Substitutions in a minibinder against a Bacillaceae DUF5634 family protein

The binder covers an exposed strand edge of a DUF5634 family protein from Bacillaceae, together with part of the adjoining sheet and a neighbouring helical surface. This site mixes hydrophobic side chains with polar ones, many of them acidic. The 77-residue binder pairs its first strand with the target's strand and lays its second helix alongside.

Target sequence: MEYGTREEIMNTLQQSFHSLMDTYKLEDIGLFEEQGPNGEYYIGYTINQNGGTYMLHQTYKTNHEGQFGLINKEWTIETDEPNFDDKKGYGSIEEAFQQLH

Starting binder sequence: MSVEYTARTAVIFDPGSDRVRVDFHVRRTVDGVTTELRITQDVPVEDPEELRDDEYRLRLIARLLEQAAELYEELRR

Co-folded model of the target and the binder:
């Protein structure tokens, strides 16, 4: 399992901002971090598109040194929309973004 | 007794803006009862052109996320 600091993970993600905004015509883009139950962390992108807010993330856990490691490579799409269930199992960030159109 | 606790922090950049939006959302569910707190803050940036620099942007993101994490720990009690 590959581990990194919070900063290293955020740097990797934010380096793609320009490309993602251009490719998918995003209104804005950000990074988010969510601490969930069972010591899991959800880290990824938050975006706005067509009036909707979406979170695209992977799941991490920390080791004894406080470093973050992926528990798997899957991406999840989450939204605050009341009728939208989380969509899981995407093998790449590109696959996840393509589901949003 | 069941307790579910989530805290979400987002740092959002809007092209052409001199502000960075920070959304903080805490949700706590105890035995099926949910309490939510949402805070949105617009953080002004003294030099908006620095937001185009990856290194500056990373340091800002890391600082804001760390501050949010400290607030989150205070709220967990």
């Amino acid at each position: 399992m590959e581990y990194g600091t919070r900063e290293e993970i955020m740097n990797t993600l934010q380096q793609s901002f320009h490309s993602l905004m251009d490719t998918y015509k995003l209104e804005d883009i950000g990074l988010f971090e969510e601490q969930g139950p069972n010591g899991e962390y959800y880290i990824g992108y938050t975006i706005n598109q067509n009036g909707g807010t979406y979170m695209l993330h992977q799941t991490y856990k920390t080791n004894h040194e406080g470093q973050f490691g992926l528990i798997n490579k899957e991406w999840t799409i989450e939204t605050d929309e009341p009728n939208f269930d989380d969509k899981k199992g995407y093998g790449s960030i590109e696959e996840a973004f393509q589901q949003l159109h | 007794m069941s307790v579910e606790y989530t805290a979400r922090t987002a740092v959002i950049f809007d092209p052409g803006s001199d502000r960075v939006r920070v959304d903080f959302h805490v949700r706590r569910t105890v035995d099926g009862v949910t309490t939510e707190l949402r805070i949105t803050q617009d953080v002004p940036v003294e030099d908006p052109e620095e937001l185009r620099d990856d290194e500056y942007r990373l340091r800002l993101i890391a600082r804001l996320l760390e501050q949010a994490a400290e607030l989150y720990e205070e709220l967990r009690r």

All structures and effects on binding described here are computed rather than measured. Each design is made from, and compared with, the parent sequence, meaning the best binder up to that point.

Changing alanine 7 to glycine is predicted to be strongly destabilizing for binding. Ala7, in the binder's first strand, forms a backbone hydrogen bond with target Gln35, whereas the variant cannot be placed reliably on the target. Glycine can make the same bond, so its greater flexibility may be what weakens strand pairing in this parent sequence.

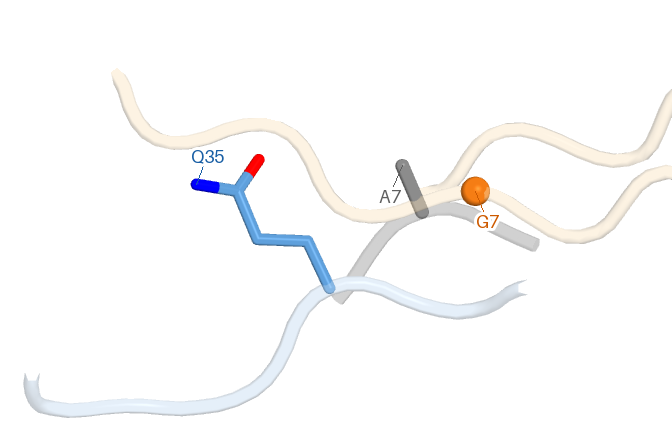
Alanine 7 to glycine near target Gln35, with the old side chain in gray, the new residue in orange and target residues in blue. The close-ups each come from a single predicted structure, whose polar contacts are dashed; a bond that most other predictions lack is treated as absent in the text.

Leucine 65 to phenylalanine gives a predicted gain in affinity. From the second helix, Leu65 reaches only target Met10, while Phe65 also meets target Leu31, Phe32 and Glu33. Nearby, binder Ile61 gains contact with target Met10 and Gln14, and binder Ala62 with target Glu7. The larger ring probably fills space between the target's helix and strand. This design becomes the parent sequence.

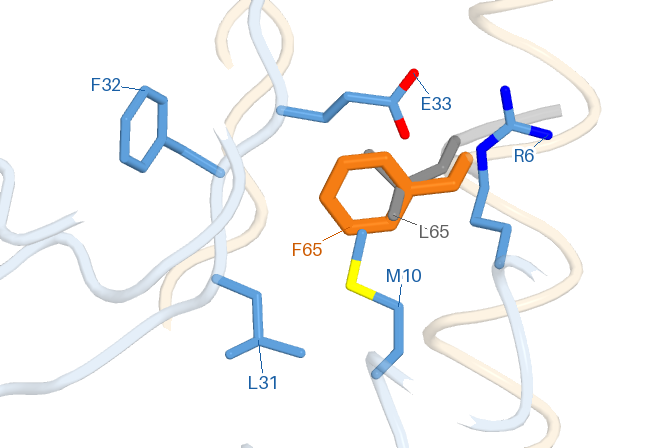
Leucine 65 to phenylalanine, with target Arg6, Met10, Leu31, Phe32 and Glu33.

With alanine 7 changed to valine, the binder forms a predicted interaction weaker than that of the parent sequence. The backbone bond to target Gln35 persists, binder Pro15 gains contact with target Asp28, and binder Ala62 loses target Glu7. Valine usually suits a strand, and these small shifts do not explain the loss.

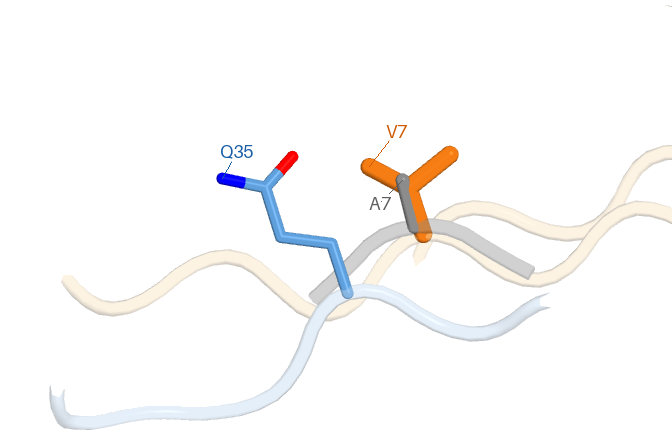
Alanine 7 to valine beside target Gln35.

Substituting arginine 8 to methionine is strongly destabilizing for modelled binding. Arg8, in the first strand, lies against target Phe32 and Glu34 and forms salt bridges with target Glu34, Glu78 and Asp80. With Met8, no dependable bound arrangement emerges. Methionine keeps a long side chain but lacks the charge, which suggests that this acidic patch needs a positive partner.

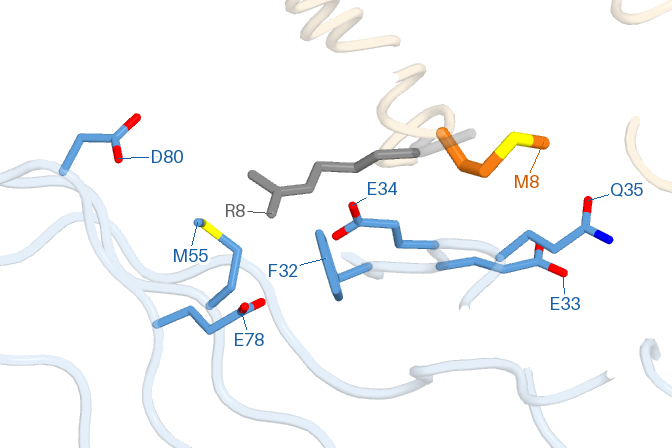
Arginine 8 to methionine, with target residues including Phe32, Glu34, Glu78 and Asp80.

Aspartate 14 to serine yields a gain in predicted affinity. Asp14, in the loop after the first strand, only grazes target Glu27 and Asp28, and Ser14 retains a marginal contact with Asp28. Binder Ala62 also loses its contact with target Glu7. No new contact accounts for the gain, but removing a negative charge near two target carboxylates plausibly relieves repulsion. Ser14 joins Phe65 in the parent sequence.

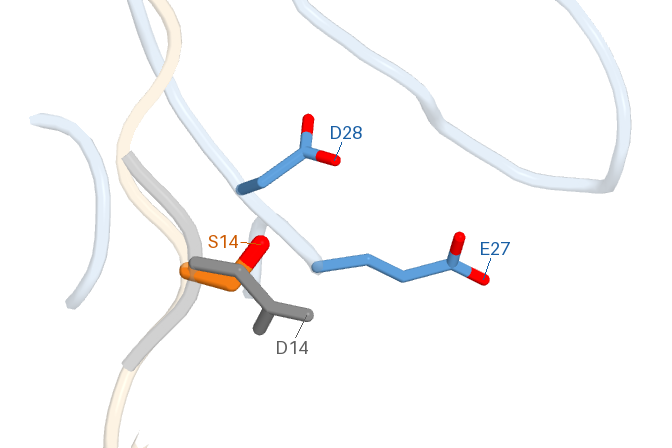
Aspartate 14 to serine near target Glu27 and Asp28.

Carrying the reversion of phenylalanine 65 to leucine, the binder is expected to hold the target more weakly than the parent sequence does. Leu65 keeps target Met10 but gives up Leu31, Phe32 and Glu33, and binder Ile61 loses target Gln14. This supports the inference that the aromatic ring helps by spanning the target's helix and strand.

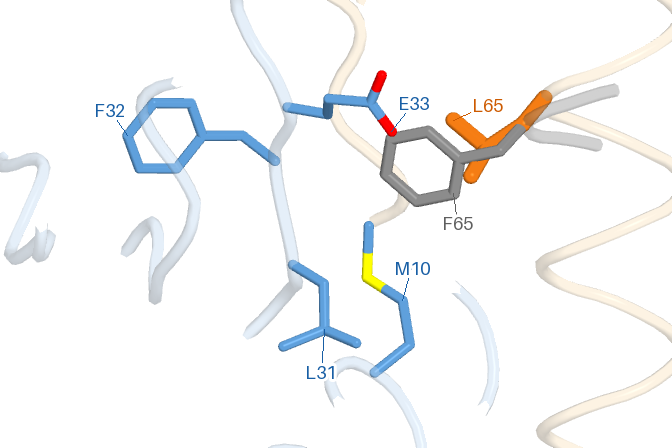
Phenylalanine 65 to leucine, with target Met10, Leu31, Phe32 and Glu33.

Alanine 7 to valine, now made alongside Ser14, is neutral for predicted binding. The backbone bond to target Gln35 remains, and binder Thr6 gains contact with target Glu34. The earlier penalty does not recur, so any cost of valine appears to depend on the surrounding sequence. The parent sequence keeps Ala7.

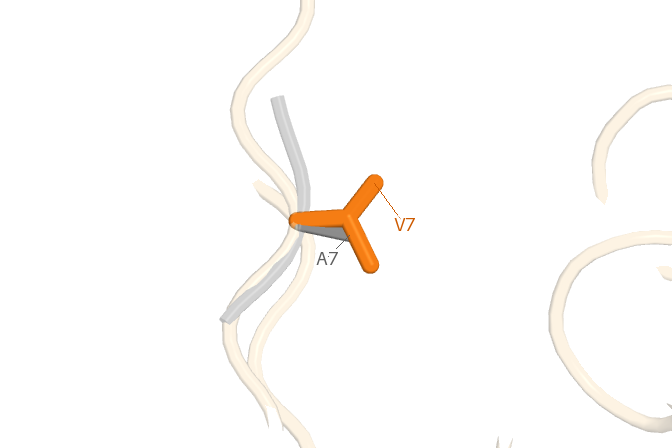
Alanine 7 to valine, with no target residue close enough to be drawn.

Together, alanine 7 to valine, isoleucine 12 to arginine and leucine 58 to arginine produce a large predicted affinity loss. In the parent sequence, first-strand Ile12 rests on target Asp28 and Thr46, and second-helix Leu58 on target Glu7, Met10 and Asn11. The variant has no reliably modelled complex. Since Val7 alone is tolerated in this parent sequence, the arginines probably disrupt packing despite the nearby acidic residues, although their effects cannot be separated.

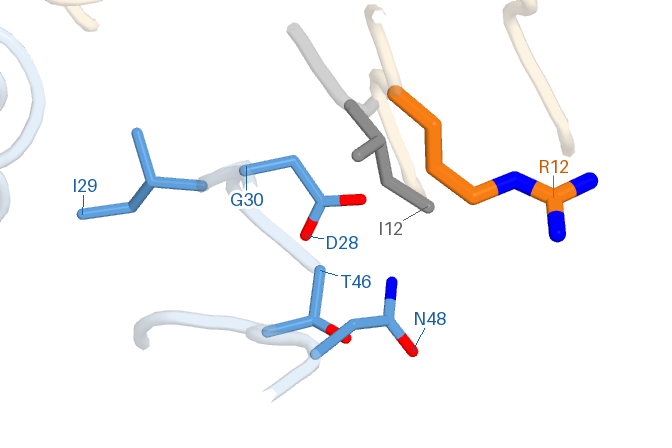
Isoleucine 12 to arginine, overlaid on the earlier design's pose, with target Asp28, Ile29, Gly30, Thr46 and Asn48.

With isoleucine 61 changed to asparagine, the binder's computed interaction is far weaker than that of the parent sequence. Ile61, in the second helix, sits against target Met10, Gln14 and Leu31, while Asn61 only brushes the latter two. Binder Arg57 loses its hydrogen bond to the target Gln14 backbone and its contact with target Phe17. Binder Ala10 loses target Phe32, although binder Ile12 gains target Gly30. A polar amide seems poorly suited to this largely hydrophobic spot and may unsettle its neighbours.

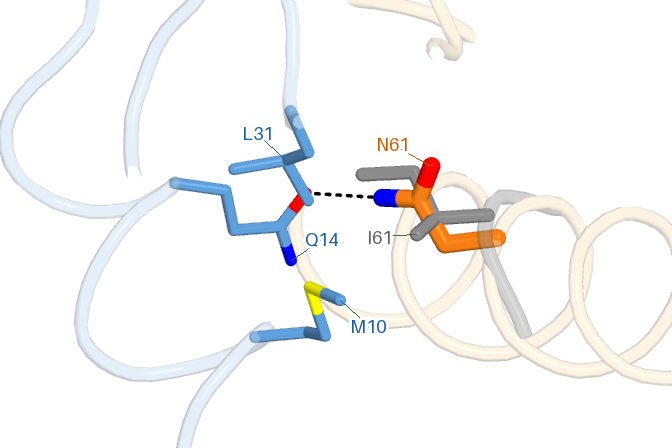
Isoleucine 61 to asparagine, with target Met10, Gln14 and Leu31.

The combination of alanine 10 to serine, isoleucine 12 to valine and arginine 52 to isoleucine is predicted to be neutral for binding. Binder residue 10 trades contact with target Phe32 for packing and a hydrogen bond with target Thr46. Val12 keeps target Asp28 and Thr46 and also meets Ile29 and Gly30. Residue 52, in the binder's first helix, has no consistent target contact in either form, and binder Arg38 gains a salt bridge with target Asp80. The strand appears to accommodate these modest changes, though opposing effects could cancel. None is carried forward.

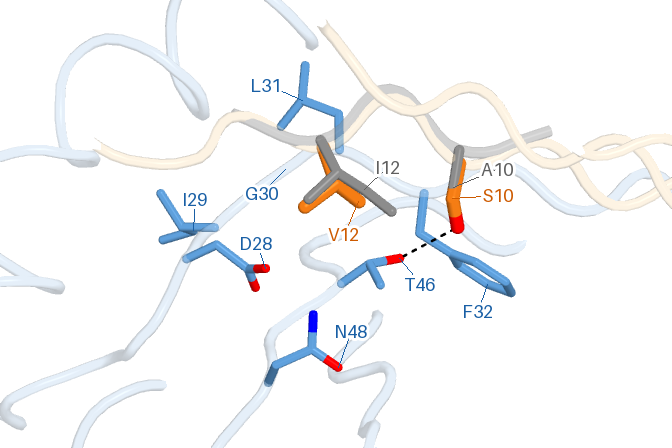
Isoleucine 12 to valine and alanine 10 to serine, with target residues including Asp28, Gly30, Phe32 and Thr46.

Phenylalanine 13 to valine brings a large loss of predicted affinity. At the end of the first strand, both residues form a backbone hydrogen bond with target Ile29, but only Phe13 reaches target Phe17. Binder Ala10 also loses target Phe32. New contacts from binder Leu58 to target Gln14 and binder Ala62 to target Glu7 do not compensate, suggesting that packing between the aromatic rings matters even when strand pairing survives.

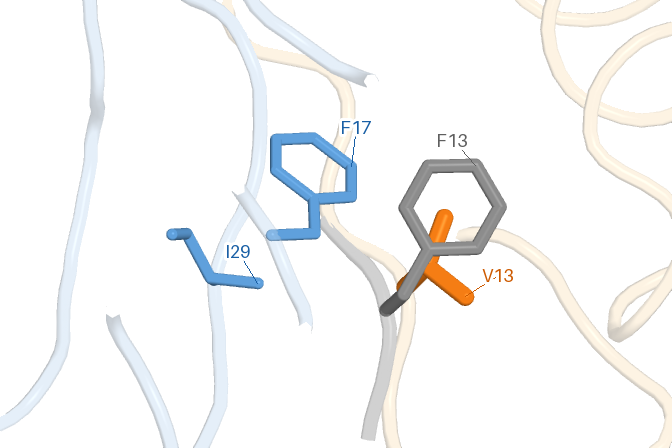
Phenylalanine 13 to valine, with target Phe17 and Ile29.

Carrying valine 11 to asparagine, the binder is predicted to interact far more weakly than the parent sequence. Val11 pairs through its backbone with target Leu31, and the variant finds no convincing position on the target. Asparagine favors strands less than valine does, and its amide can compete for backbone hydrogen bonds, either of which could disturb the pairing.

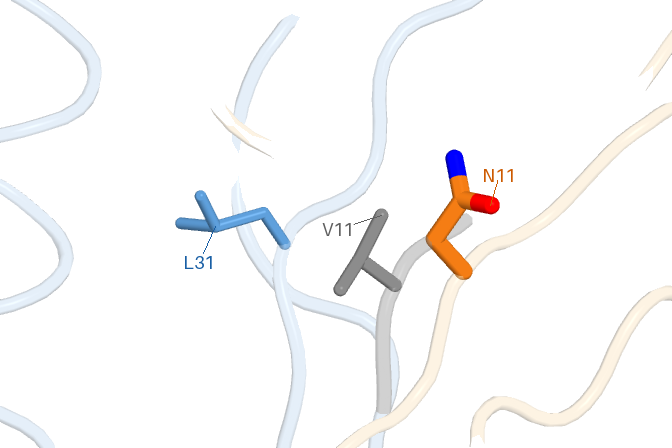
Valine 11 to asparagine beside target Leu31.

Alanine 7 to glycine, now in the presence of Phe65 and Ser14, is neutral for modelled binding and is not retained. Gly7 keeps the backbone bond to target Gln35, although binder Arg8 loses its salt bridge with target Glu78. Given the large loss in the starting sequence, an interface better supported elsewhere may tolerate more flexibility here.

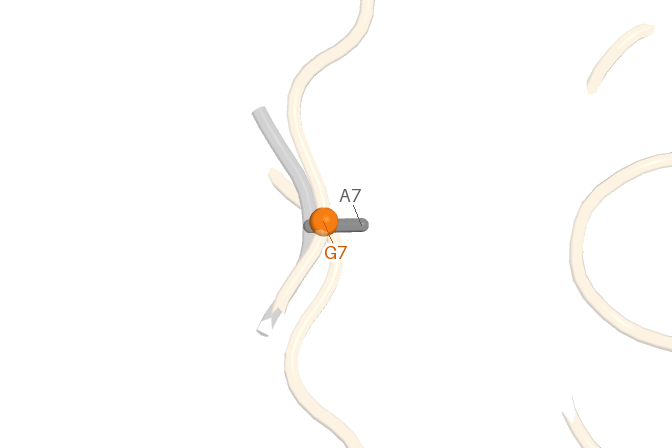
Alanine 7 to glycine, with no target residue near enough to be shown.

Combining alanine 7 to arginine, alanine 10 to isoleucine and proline 15 to methionine leads to a large predicted affinity loss. In the parent sequence, Ala7 pairs with target Gln35, Ala10 lies against target Phe32, and the loop residue Pro15 meets target Met21. The variant's placement is too uncertain to assign contacts. Crowding at position 10 or a looser loop could contribute, but no single substitution can be blamed.

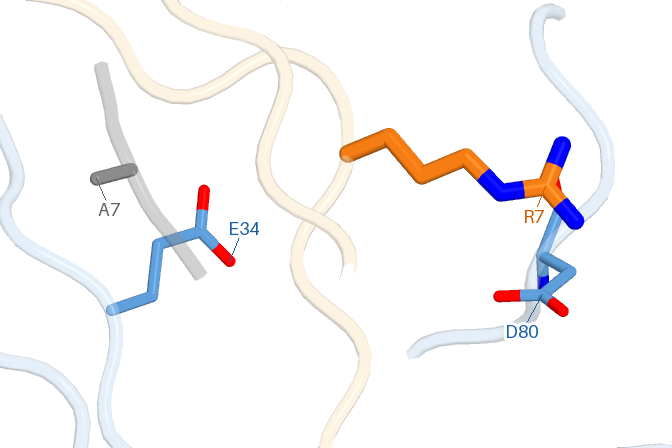
Alanine 7 to arginine, overlaid on the earlier design's pose, with target Glu34 and Asp80.

With tyrosine 5 to glutamate, alanine 7 to valine and alanine 69 to aspartate, the binder forms a stronger predicted interaction than the parent sequence. Neither Tyr5 nor Ala69 contacts the target consistently. In the variant, first-strand Glu5 grazes target Gln35, and second-helix Asp69 forms a salt bridge with target Arg6. Val7 keeps the backbone bond to target Gln35, while binder Phe65 loses target Leu31. The new charge pair is a plausible source of the gain, but Asp69 is not tested alone. All three substitutions enter the parent sequence.

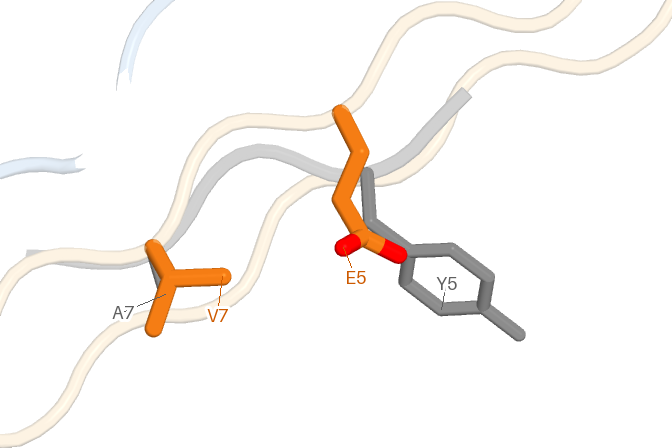
Alanine 7 to valine and tyrosine 5 to glutamate, with no target residue close enough to be drawn.

Changing serine 14 to isoleucine is predicted to be neutral for binding, and Ser14 stays. Both residues make only glancing contact with target Asp28. The similar behaviour of a small polar side chain and a larger hydrophobic one fits the idea that the earlier gain comes from removing aspartate's charge.

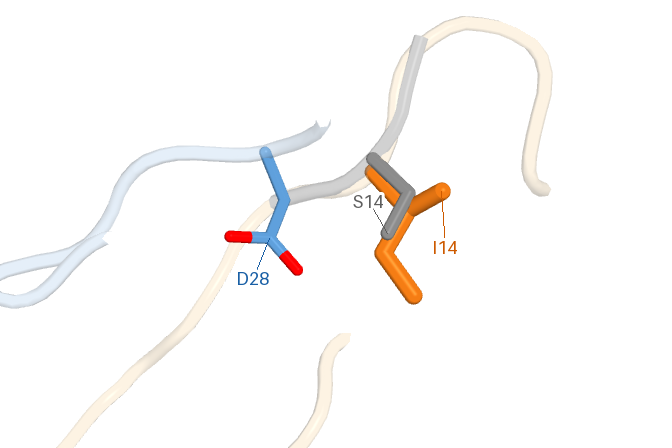
Serine 14 to isoleucine near target Asp28.

Glutamate 5 to asparagine, threonine 6 to leucine and arginine 57 to histidine together give a large loss in computed affinity. Arg57, in the second helix, hydrogen bonds to the backbone and side chain of target Gln14 and lies against target Phe17, whereas His57 scarcely reaches Gln14. In the first strand, residue 5 remains peripheral, while Leu6 and Val7 settle against target Glu34 and Gln35, respectively. Binder Asp54 loses its backbone hydrogen bond to target Gln14, binder Arg8 loses target Met55, and binder Asp69 approaches the like charge of target Glu33. The broken network around target Gln14 is a likely cause, although the histidine's effect is not isolated.

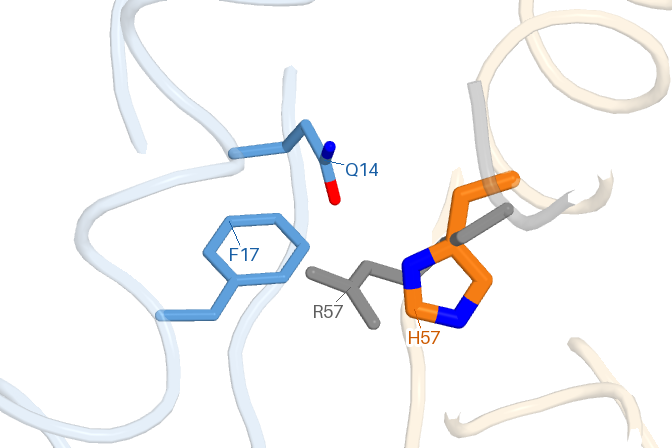
Arginine 57 to histidine, with target Gln14 and Phe17.

Carrying isoleucine 12 to leucine, the binder forms a predicted interaction that roughly matches that of the parent sequence. Both side chains rest on target Asp28 and Thr46, with leucine contacting target Ile29 in place of Gly30. This patch seems to accept different aliphatic shapes, and Ile12 is kept.

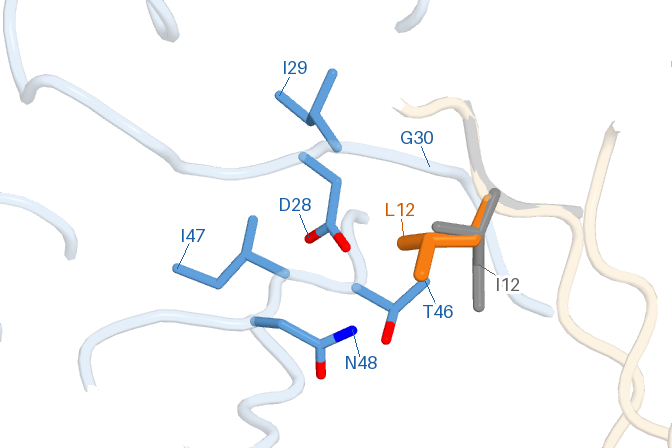
Isoleucine 12 to leucine, with target residues including Asp28, Ile29, Gly30 and Thr46.

The best design overall carries tyrosine 5 to glutamate, alanine 7 to valine, aspartate 14 to serine, leucine 65 to phenylalanine and alanine 69 to aspartate. It is predicted to bind far better than the starting sequence, and its interface is modelled with confidence.

Final binder sequence: MSVEETVRTAVIFSPGSDRVRVDFHVRRTVDGVTTELRITQDVPVEDPEELRDDEYRLRLIARLFEQADELYEELRR

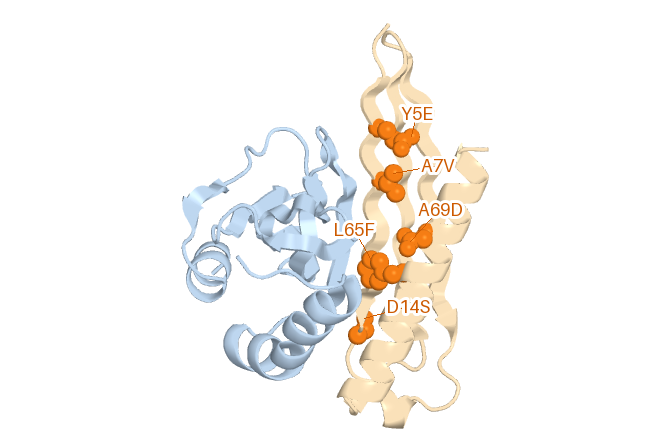
The whole final complex, with the target in pale blue, the binder in pale orange and side chains that differ from the start as orange spheres.

The predictions favor a binder whose residues 7, 9, 11 and 13 pair through the backbone with target Gln35, Glu33, Leu31 and Ile29. Along this strand, they favor arginine at 8 for the target's acidic patch, a strand-forming valine at 11, an aliphatic residue at 12 and phenylalanine at 13 against target Phe17. Small residues appear to fit position 10, tolerance at 7 depends on the rest of the sequence, and loop position 14 fares better uncharged than as aspartate.

On the binder's second helix, the predictions favor isoleucine at 61 and phenylalanine at 65 over the hydrophobic surface around target Met10, Leu31 and Phe32. Combined substitutions lend more tentative support to arginine at 57 for target Gln14, leucine at 58, and aspartate at 69 opposite target Arg6. The changes to avoid are removing the charge at 8, placing a polar residue such as asparagine at 11 or 61, shrinking the aromatic side chains at 13 or 65, and introducing arginines together at 12 and 58.